# Reading a nanobody interface on an EthD family reductase

The surface covered here belongs to a bacterial EthD family reductase: a helical stretch with charged, polar and small side chains, and a largely hydrophobic strand beside it. The binder is a nanobody of 123 residues.

Target sequence: MFKVIGIIKRPLGMDFDAFKTWWLTEHAPKVKQWPGLVKYTINLCTTPDQPFDGVAEVWFETRAAMDAVFDTPQGQYARAGATATASSLVILLSEEHPIVT

Starting nanobody: QVQLVESGGGLAQAGGSLRLSCAASGRTISDFEMAWFRQPPGKEREFVAAGRWSKGLIYYADSVKGRFTISRDNAKNTVYLQMNSLKPEDTAVYYCAAFDMRYDGGILLRTYWGQGTQVTVSS

A model of the two together, with the target as the first chain:
């Protein structure tokens, strides 16, 4: 399968619990609207003072659906919210290779 | 570095129109993904509109869709927000943002913000 990976660090001065609330309640509902989304997982860091605060994973069945998602209104809407909130953001477009199933 | 200055805010009546401008200096707006955000009184800043013109993509928050239009003029290095059919709930400080993205949006290097312009819509 194919995966959009979003790696996010909260803005300076934002409390981690506030960032968690924003991600799970404000941002995630926007990502749920993405066309072609099959699965969606948010991984929050369990300890403070890591390079980032969490990793989002969004699965797609096809490369074409993954490659086009940020060309859609829903993809752009979610991305605008993340770019305005994050102090650091990395987006990877990837092919998943399961090693242990 | 890019500096962003918003203008065109002010008082409007419900049903009226305003056009906001965001003049950029230091770098060309074509280097950025450009957006408008607003902060209503006593509320968090919220997304309004964004443009990724290299891809022909323009996106609006549901609350403004069909009423507001984002546009740009590369020659004037300026982004606009045309605000039609204004409502009292559109009252906010409006901010222009520039997102310095690389690798076709794969990494955010920095966000630049303007100082904001006040829009007040009376009933």
């Amino acid at each position: 399968m194919f995966k959009v990976i979003g790696i996010i660090k909260r803005p300076l001065g934002m409390d981690f619990d506030a960032f968690k609330t924003w991600w799970l309640t404000e941002h995630a509902p926007k990502v749920k609207q993405w066309p072609g989304l099959v699965k969606y997982t948010i991984n929050l860091c369990t300890t403070p003072d890591q390079p980032f605060d969490g990793v989002a994973e969004v699965w797609f069945e096809t490369r074409a659906a993954m490659d086009a998602v940020f060309d859609t209104p829903q993809g752009q809407y979610a991305r605008a919210g993340a770019t305005a909130t994050a102090s650091s953001l990395v987006i990877l477009l990837s092919e998943e290779h399961p090693i242990v199933t | 570095q890019v500096q962003l200055v918003e203008s065109g805010g002010g008082l409007a009546q419900a049903g009226g129109s305003l056009r906001l401008s965001c003049a950029a200096s230091g770098r060309t707006i074509s280097d950025f993904e450009m957006a408008w955000f607003r902060q209503p009184p006593g509320k968090e800043r919220e997304f309004v509109a964004a443009g990724r013109w290299s891809k022909g993509l323009i996106y609006y928050a549901d609350s403004v869709k069909g009423r507001f239009t984002i546009s740009r003029d590369n020659a004037k290095n300026t982004v606009y927000l045309q605000m039609n059919s204004l409502k009292p709930e559109d009252t906010a400080v409006y901010y222009c943002a520039a997102f310095d993205m690389r690798y076709d949006g794969g990494i955010l290097l920095r966000t630049y913000w303007g100082q904001g312009t006040q829009v007040t819509v009376s009933s």

Every structure, and every gain, loss or lack of change in binding, is a computational estimate rather than a measurement. Numbering runs sequentially along each chain, without an antibody scheme. Substitutions are always in the nanobody, and the residues they are said to contact are the target's. Each candidate is built on the current lead, initially the starting design, and compared with it.

## 1. Gly105Glu

Problem: Gly105, in CDR3, only grazes target Arg79 and Ile91. Does Gly105Glu affect binding?

Solution: It seems to: predicted binding weakens sharply, and no reliable pose emerges. Glutamate might have paired with the arginine, but the loop may need glycine's flexibility or small size.

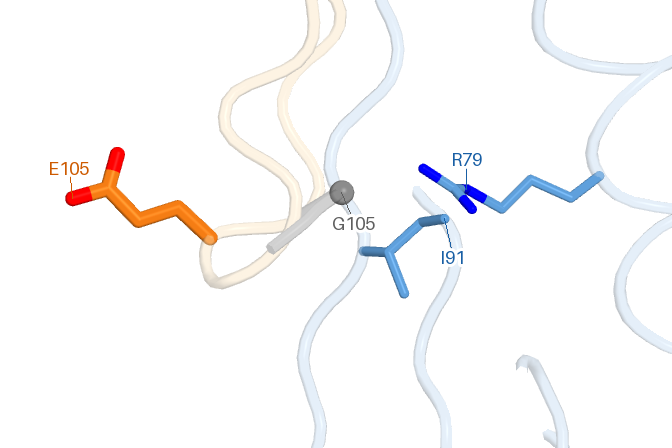
Gly105Glu near target Arg79 and Ile91, with the old side chain gray, the new one orange and target residues blue. The close-ups each come from a single predicted structure, whose polar contacts are dashed; the text counts only contacts that most of the models share.

## 2. Tyr59Asp/Gly105Lys

Problem: Tyr59, in CDR2, rests on target Pro73, Gln76 and Tyr77, while Gly105 lies near Arg79. What is the consequence of Tyr59Asp/Gly105Lys?

Solution: Much reduced predicted binding, with no dependable pose. Losing the aromatic ring or the glycine could each be responsible.

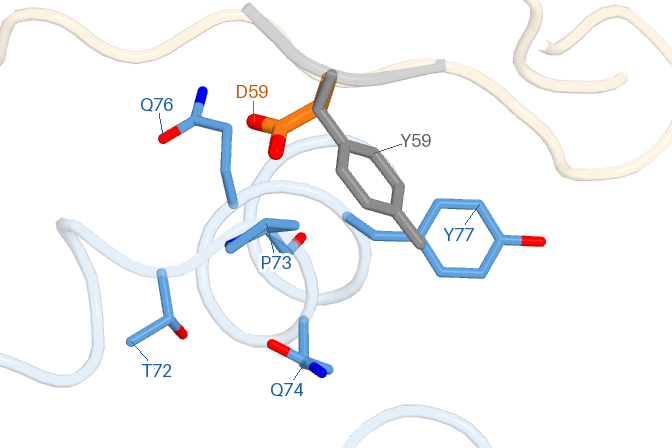
Tyr59Asp beside target Pro73, Gln76 and Tyr77.

## 3. Tyr59Arg/Leu108Asn

Problem: Tyr59 covers the helix, while CDR3's Leu108 packs against target Thr83 and Leu89 and makes a backbone hydrogen bond with the latter. Is the binder improved by Tyr59Arg/Leu108Asn?

Solution: It appears not; predicted binding is far worse, and the nanobody cannot be placed with confidence. Both substitutions put polar groups where there was packing, a plausible cost.

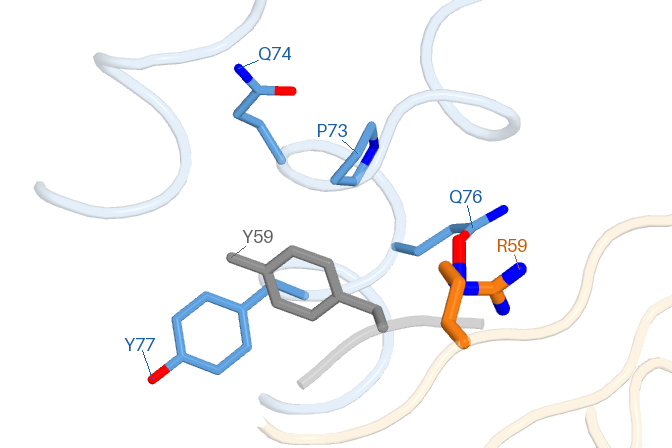
Tyr59Arg beside target Pro73, Gln76 and Tyr77.

## 4. Phe99Glu

Problem: Phe99, in CDR3, leans on target Thr83. Should we expect Phe99Glu to boost binding?

Solution: Yes, a boost is predicted, and this becomes the current lead. Glu99 keeps that packing, hydrogen-bonds to Thr83 and forms a salt bridge with Arg79, which probably helps. The pose also shifts: nanobody Arg52 gains a salt bridge with target Asp71, while Gly106 loses its backbone bond to Ile91.

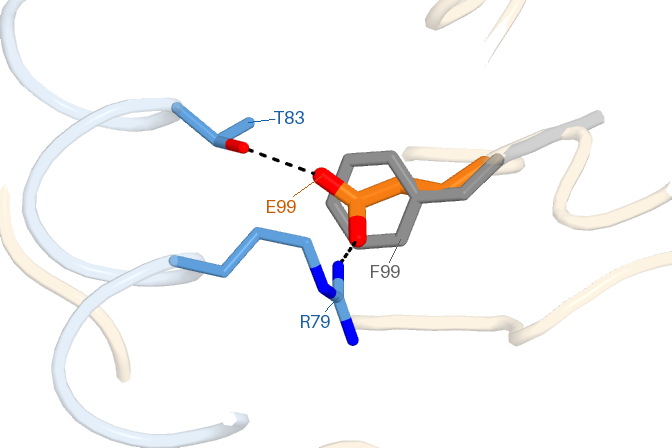
Phe99Glu with target Arg79 and Thr83.

## 5. Glu33Phe/Gly105Ser

Problem: Glu33, in CDR1, forms a salt bridge with target Arg79; Gly105 now has no stable contact. Does Glu33Phe/Gly105Ser alter binding?

Solution: It seems to: predicted binding falls steeply. Phe33 lies against Gln76 and Arg79 but cannot pair charges, Ser105 finds no steady partner, and the bridge from nanobody Arg52 to Asp71 disappears. The lost charge pairs are likely culprits, though replacing the glycine may contribute.

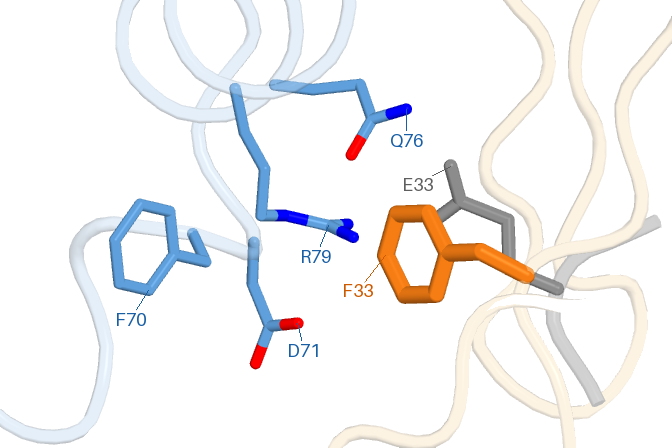
Glu33Phe with target Asp71, Gln76 and Arg79.

## 6. Glu99Lys

Problem: Glu99 engages target Arg79 and Thr83. How would you summarise the effect of Glu99Lys?

Solution: Greatly reduced predicted binding, without a credible pose. A positive charge facing Arg79 presumably turns attraction into repulsion.

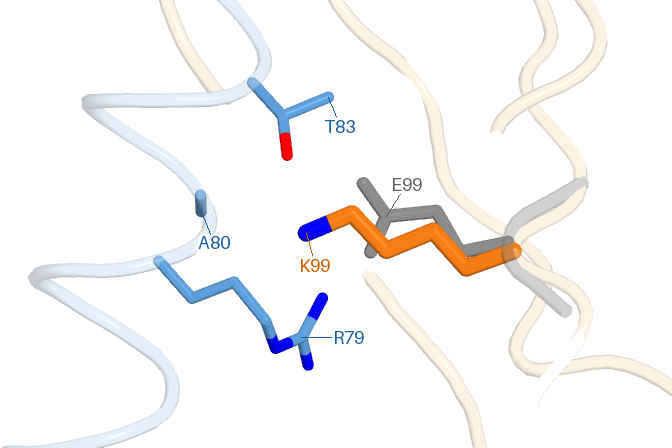
Glu99Lys near target Arg79, Ala80 and Thr83.

## 7. Tyr59Trp/Glu99Phe

Problem: Tyr59 now hydrogen-bonds to the backbone of target Asp71 and packs against Gln76; Glu99 holds Arg79 and Thr83. Does Tyr59Trp/Glu99Phe make a better binder?

Solution: It appears not; predicted binding worsens. Trp59 keeps only Gln76, and Phe99 sits on Thr83 and Ala84 without polar bonds. Undoing the earlier gain at 99 could suffice, so tryptophan's own effect is unclear.

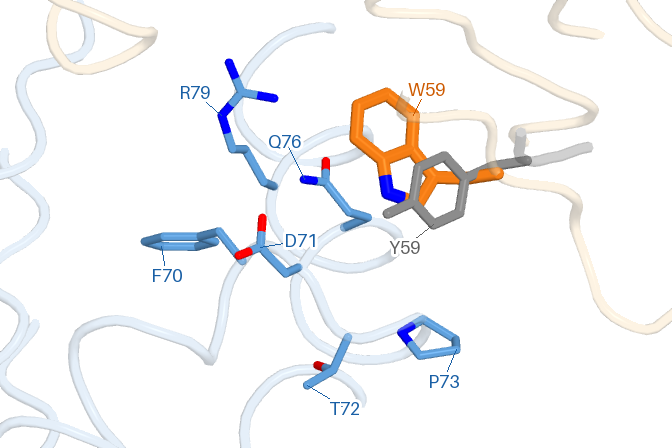
Tyr59Trp with target Asp71, Pro73 and Gln76.

## 8. Met101Tyr/Ile107Trp

Problem: In CDR3, Met101 rests against target Arg79, and Ile107 brushes Ile91, Leu92 and Leu93. Should Met101Tyr/Ile107Trp strengthen binding?

Solution: No, expect a large decline. Yet Tyr101 adds a hydrogen bond to Arg79, and Trp107 packs against Phe70, Ile91 and Leu93. The contacts do not explain the result.

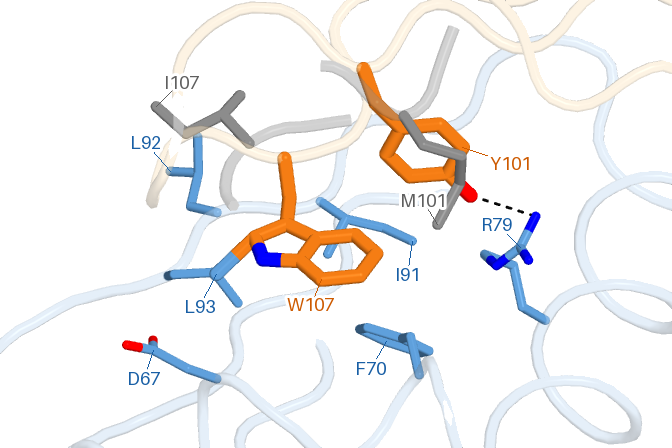
Met101Tyr/Ile107Trp with target Phe70, Arg79, Ile91 and Leu93.

## 9. Tyr59Phe/Leu109Val

Problem: Tyr59 touches target Gln76 and bonds to Asp71's backbone, while Leu109, in CDR3, has no lasting contact. Does Tyr59Phe/Leu109Val affect binding?

Solution: It seems to: predicted binding improves, and this candidate becomes the current lead. Phe59 gives up the hydrogen bond but spreads over Asp71, Pro73 and Gln76, while Val109 skims Leu89 and Val90. Framework Phe37 and Phe47 gain contacts with Ala80 and Gln76, respectively. Closer seating on the helix may explain the gain, though neither substitution can claim it alone.

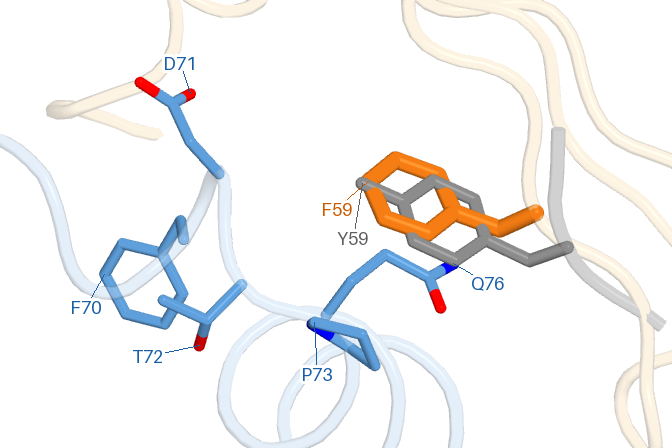
Tyr59Phe with target Asp71, Pro73 and Gln76.

## 10. Leu57His/Phe59Leu

Problem: In CDR2, Leu57 lies against target Asp71, and Phe59 covers Asp71, Pro73 and Gln76. What follows from Leu57His/Phe59Leu?

Solution: Much weaker predicted binding. His57 adds a hydrogen bond to Asp71's backbone, but Leu59 touches only Gln76 and Tyr77, and nanobody Arg52 loses its bond to Phe70's backbone. Leucine may be a poor stand-in for a flat ring, although histidine could share the blame.

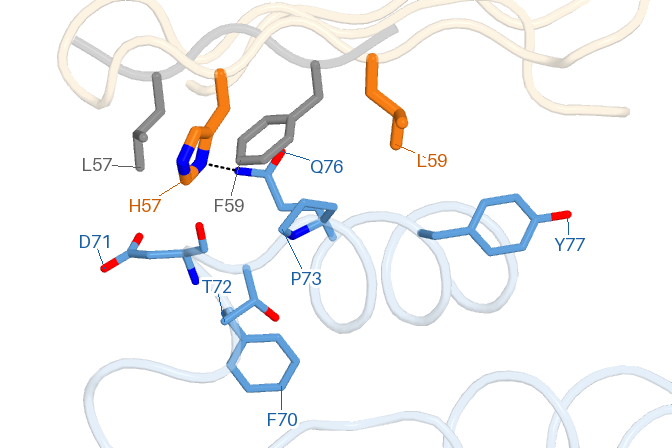
Leu57His/Phe59Leu with target Asp71, Pro73, Gln76 and Tyr77.

## 11. Glu99Thr/Ile107Gly

Problem: Glu99 still binds target Arg79 and Thr83, and Ile107 now packs against Leu93. Is the binder improved by Glu99Thr/Ile107Gly?

Solution: It appears so; predicted binding rises, and this is now the current lead. Thr99 makes no steady contact, but Gly107 and Val109 form backbone hydrogen bonds with Ile91 and Leu89, respectively, as Leu108 lets go of both. Nanobody Glu33 also gains a hydrogen bond to Gln76. The new backbone pairing may outweigh the lost salt bridge.

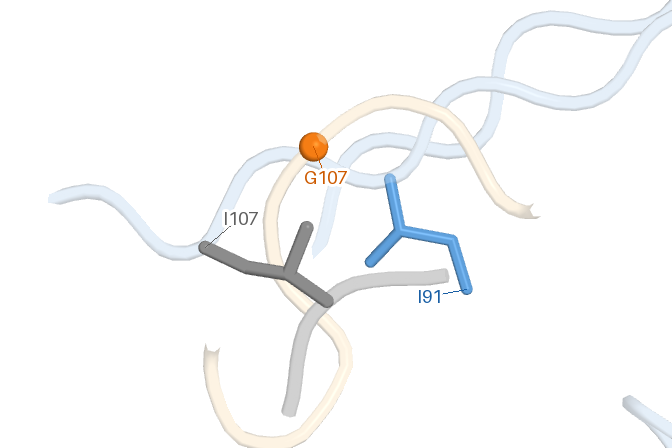
Ile107Gly beside target Ile91.

## 12. Asp104Trp/Gly106Thr

Problem: In CDR3, Asp104 lightly touches target Leu93, and Gly106 grazes Ile91 and Leu93. Should we expect a gain from Asp104Trp/Gly106Thr?

Solution: No, expect a steep decline. Trp104 reaches Phe70, Arg79 and Ile91, and Thr106 brushes Ile91 and Leu92, but framework Phe47 loses Gln76 and Tyr77. Added bulk in the loop may unseat the nanobody elsewhere.

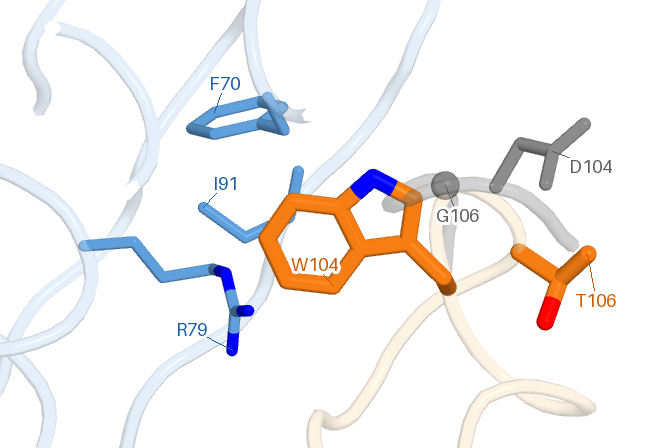
Asp104Trp/Gly106Thr with target Phe70, Arg79 and Ile91.

## 13. Phe59Tyr/Val109Leu

Problem: Phe59 spans target Asp71, Pro73 and Gln76; Val109 packs against Leu89 and Ile91 and pairs with Leu89's backbone. Does Phe59Tyr/Val109Leu change binding?

Solution: It seems to: predicted binding weakens. Tyr59 hydrogen-bonds to Arg79 but leaves Asp71 and Pro73. Leu109 keeps the strand contacts and adds Arg79, while framework Trp113 loses Ala84. This reverses candidate 9 and again suggests that phenylalanine and valine, as a pair, fit better.

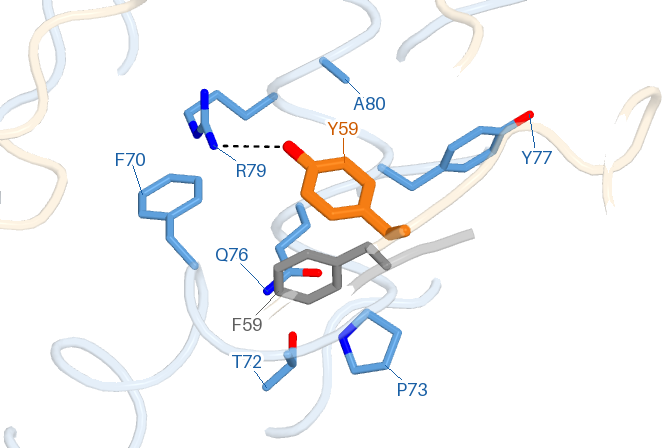
Phe59Tyr with target Pro73, Gln76 and Arg79.

## 14. Leu57Pro

Problem: Leu57 rests on target Asp71. What is the consequence of Leu57Pro?

Solution: Severely reduced predicted binding, with no trustworthy pose. Proline restricts the backbone and removes an amide hydrogen, so it may distort CDR2.

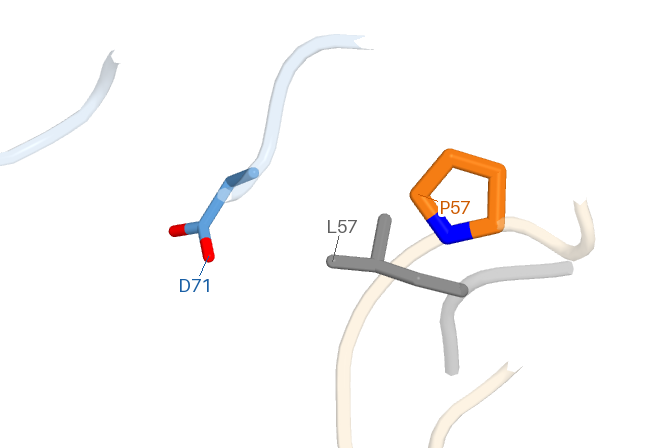
Leu57Pro near target Asp71.

## 15. Phe59Asp/Asp104Gln

Problem: Phe59 covers target Asp71, Pro73 and Gln76, while Asp104 skims Leu93. Is Phe59Asp/Asp104Gln an improvement?

Solution: It appears not; predicted binding is far worse. Gln104 remains peripheral, Asp59 only brushes Pro73, Gln76 and Tyr77, and framework Phe47 loses Gln76. The missing ring is the likelier cause, perhaps compounded by a negative charge near Asp71.

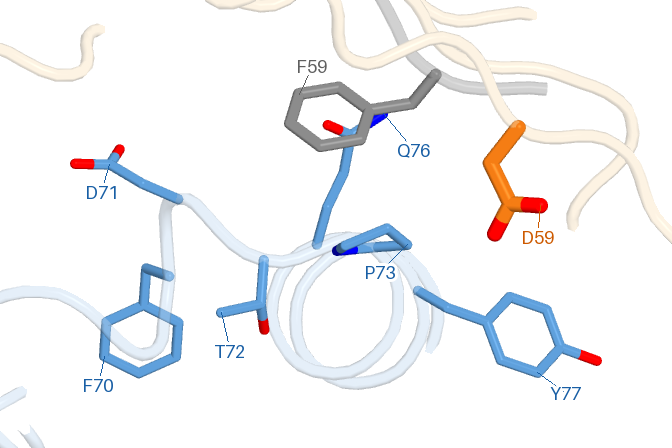
Phe59Asp with target Asp71, Pro73, Gln76 and Tyr77.

## 16. Arg52Asn/Leu108Ala

Problem: Arg52, in CDR2, bonds to target Phe70's backbone and pairs with Asp71, but sits near the like charge of Arg79. Leu108 grazes Ser88, Leu89 and Val90. Should Arg52Asn/Leu108Ala boost binding?

Solution: No, expect a large drop. Asn52 holds nothing steadily, Ala108 stays marginal, and nanobody Lys55 and Phe59 both lose Asp71. The arginine's bonds probably outweigh any repulsion, though the alanine may also cost something.

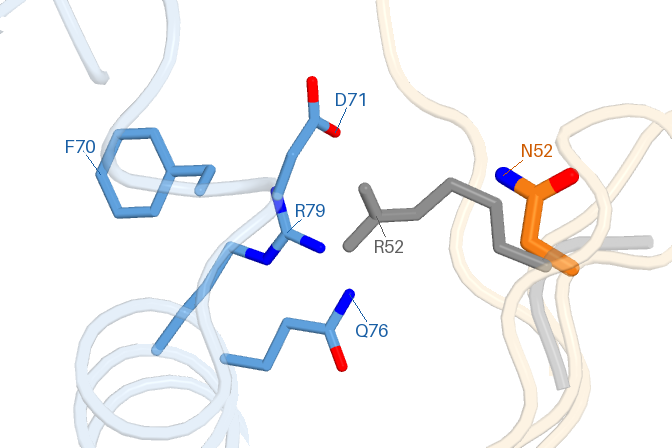
Arg52Asn with target Phe70, Asp71 and Arg79.

## 17. Gly107Leu

Problem: Gly107 makes a backbone hydrogen bond with target Ile91. Does Gly107Leu affect binding?

Solution: It seems to: predicted binding weakens. Leu107 merely brushes Val90, Ile91 and Leu92, and the backbone bond is gone, as is nanobody Glu33's hydrogen bond to Gln76. Glycine probably permits a closer approach to the strand.

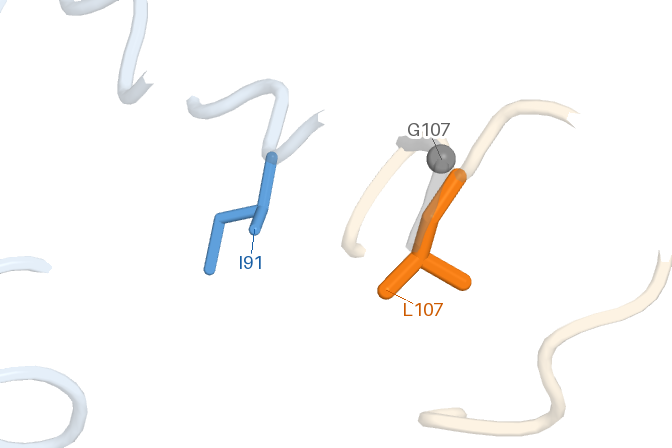
Gly107Leu beside target Ile91.

## What this target wants

The best design is candidate 11, which carries Tyr59Phe/Phe99Thr/Ile107Gly/Leu109Val relative to the start. It is predicted to bind far better, through a confidently modelled interface.

Final nanobody: QVQLVESGGGLAQAGGSLRLSCAASGRTISDFEMAWFRQPPGKEREFVAAGRWSKGLIFYADSVKGRFTISRDNAKNTVYLQMNSLKPEDTAVYYCAATDMRYDGGGLVRTYWGQGTQVTVSS

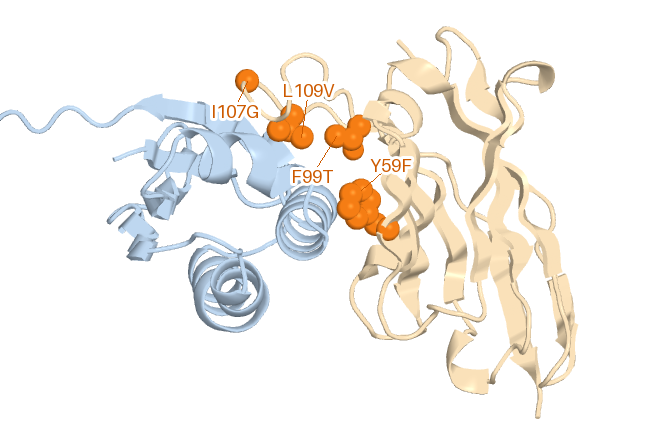
The final complex, with the target pale blue, the nanobody pale orange and side chains that differ from the start as orange spheres.

Along the target's helical face, the predictions favor complementary charges: nanobody Glu33 against Arg79, and Arg52 and Lys55 against Asp71. They also favor nonpolar cover, with Leu57 on Asp71, a plain phenylalanine ring at 59 over Pro73 and Gln76, and framework Phe37, Phe47 and Trp113 across the helix from Gln76 to Ala84. At the strand, they favor backbone pairing, through glycine at 107 opposite Ile91 and a compact valine at 109 opposite Leu89. Position 99 benefits from glutamate, but neutral threonine serves alongside Gly107.

The predictions argue against lysine at 99, proline at 57 and replacing Gly105. Charged residues at 59 and tryptophans in CDR3 also fare poorly, although they appear only in combinations. On this surface, extra contacts from a bulky side chain are no guarantee of better predicted binding.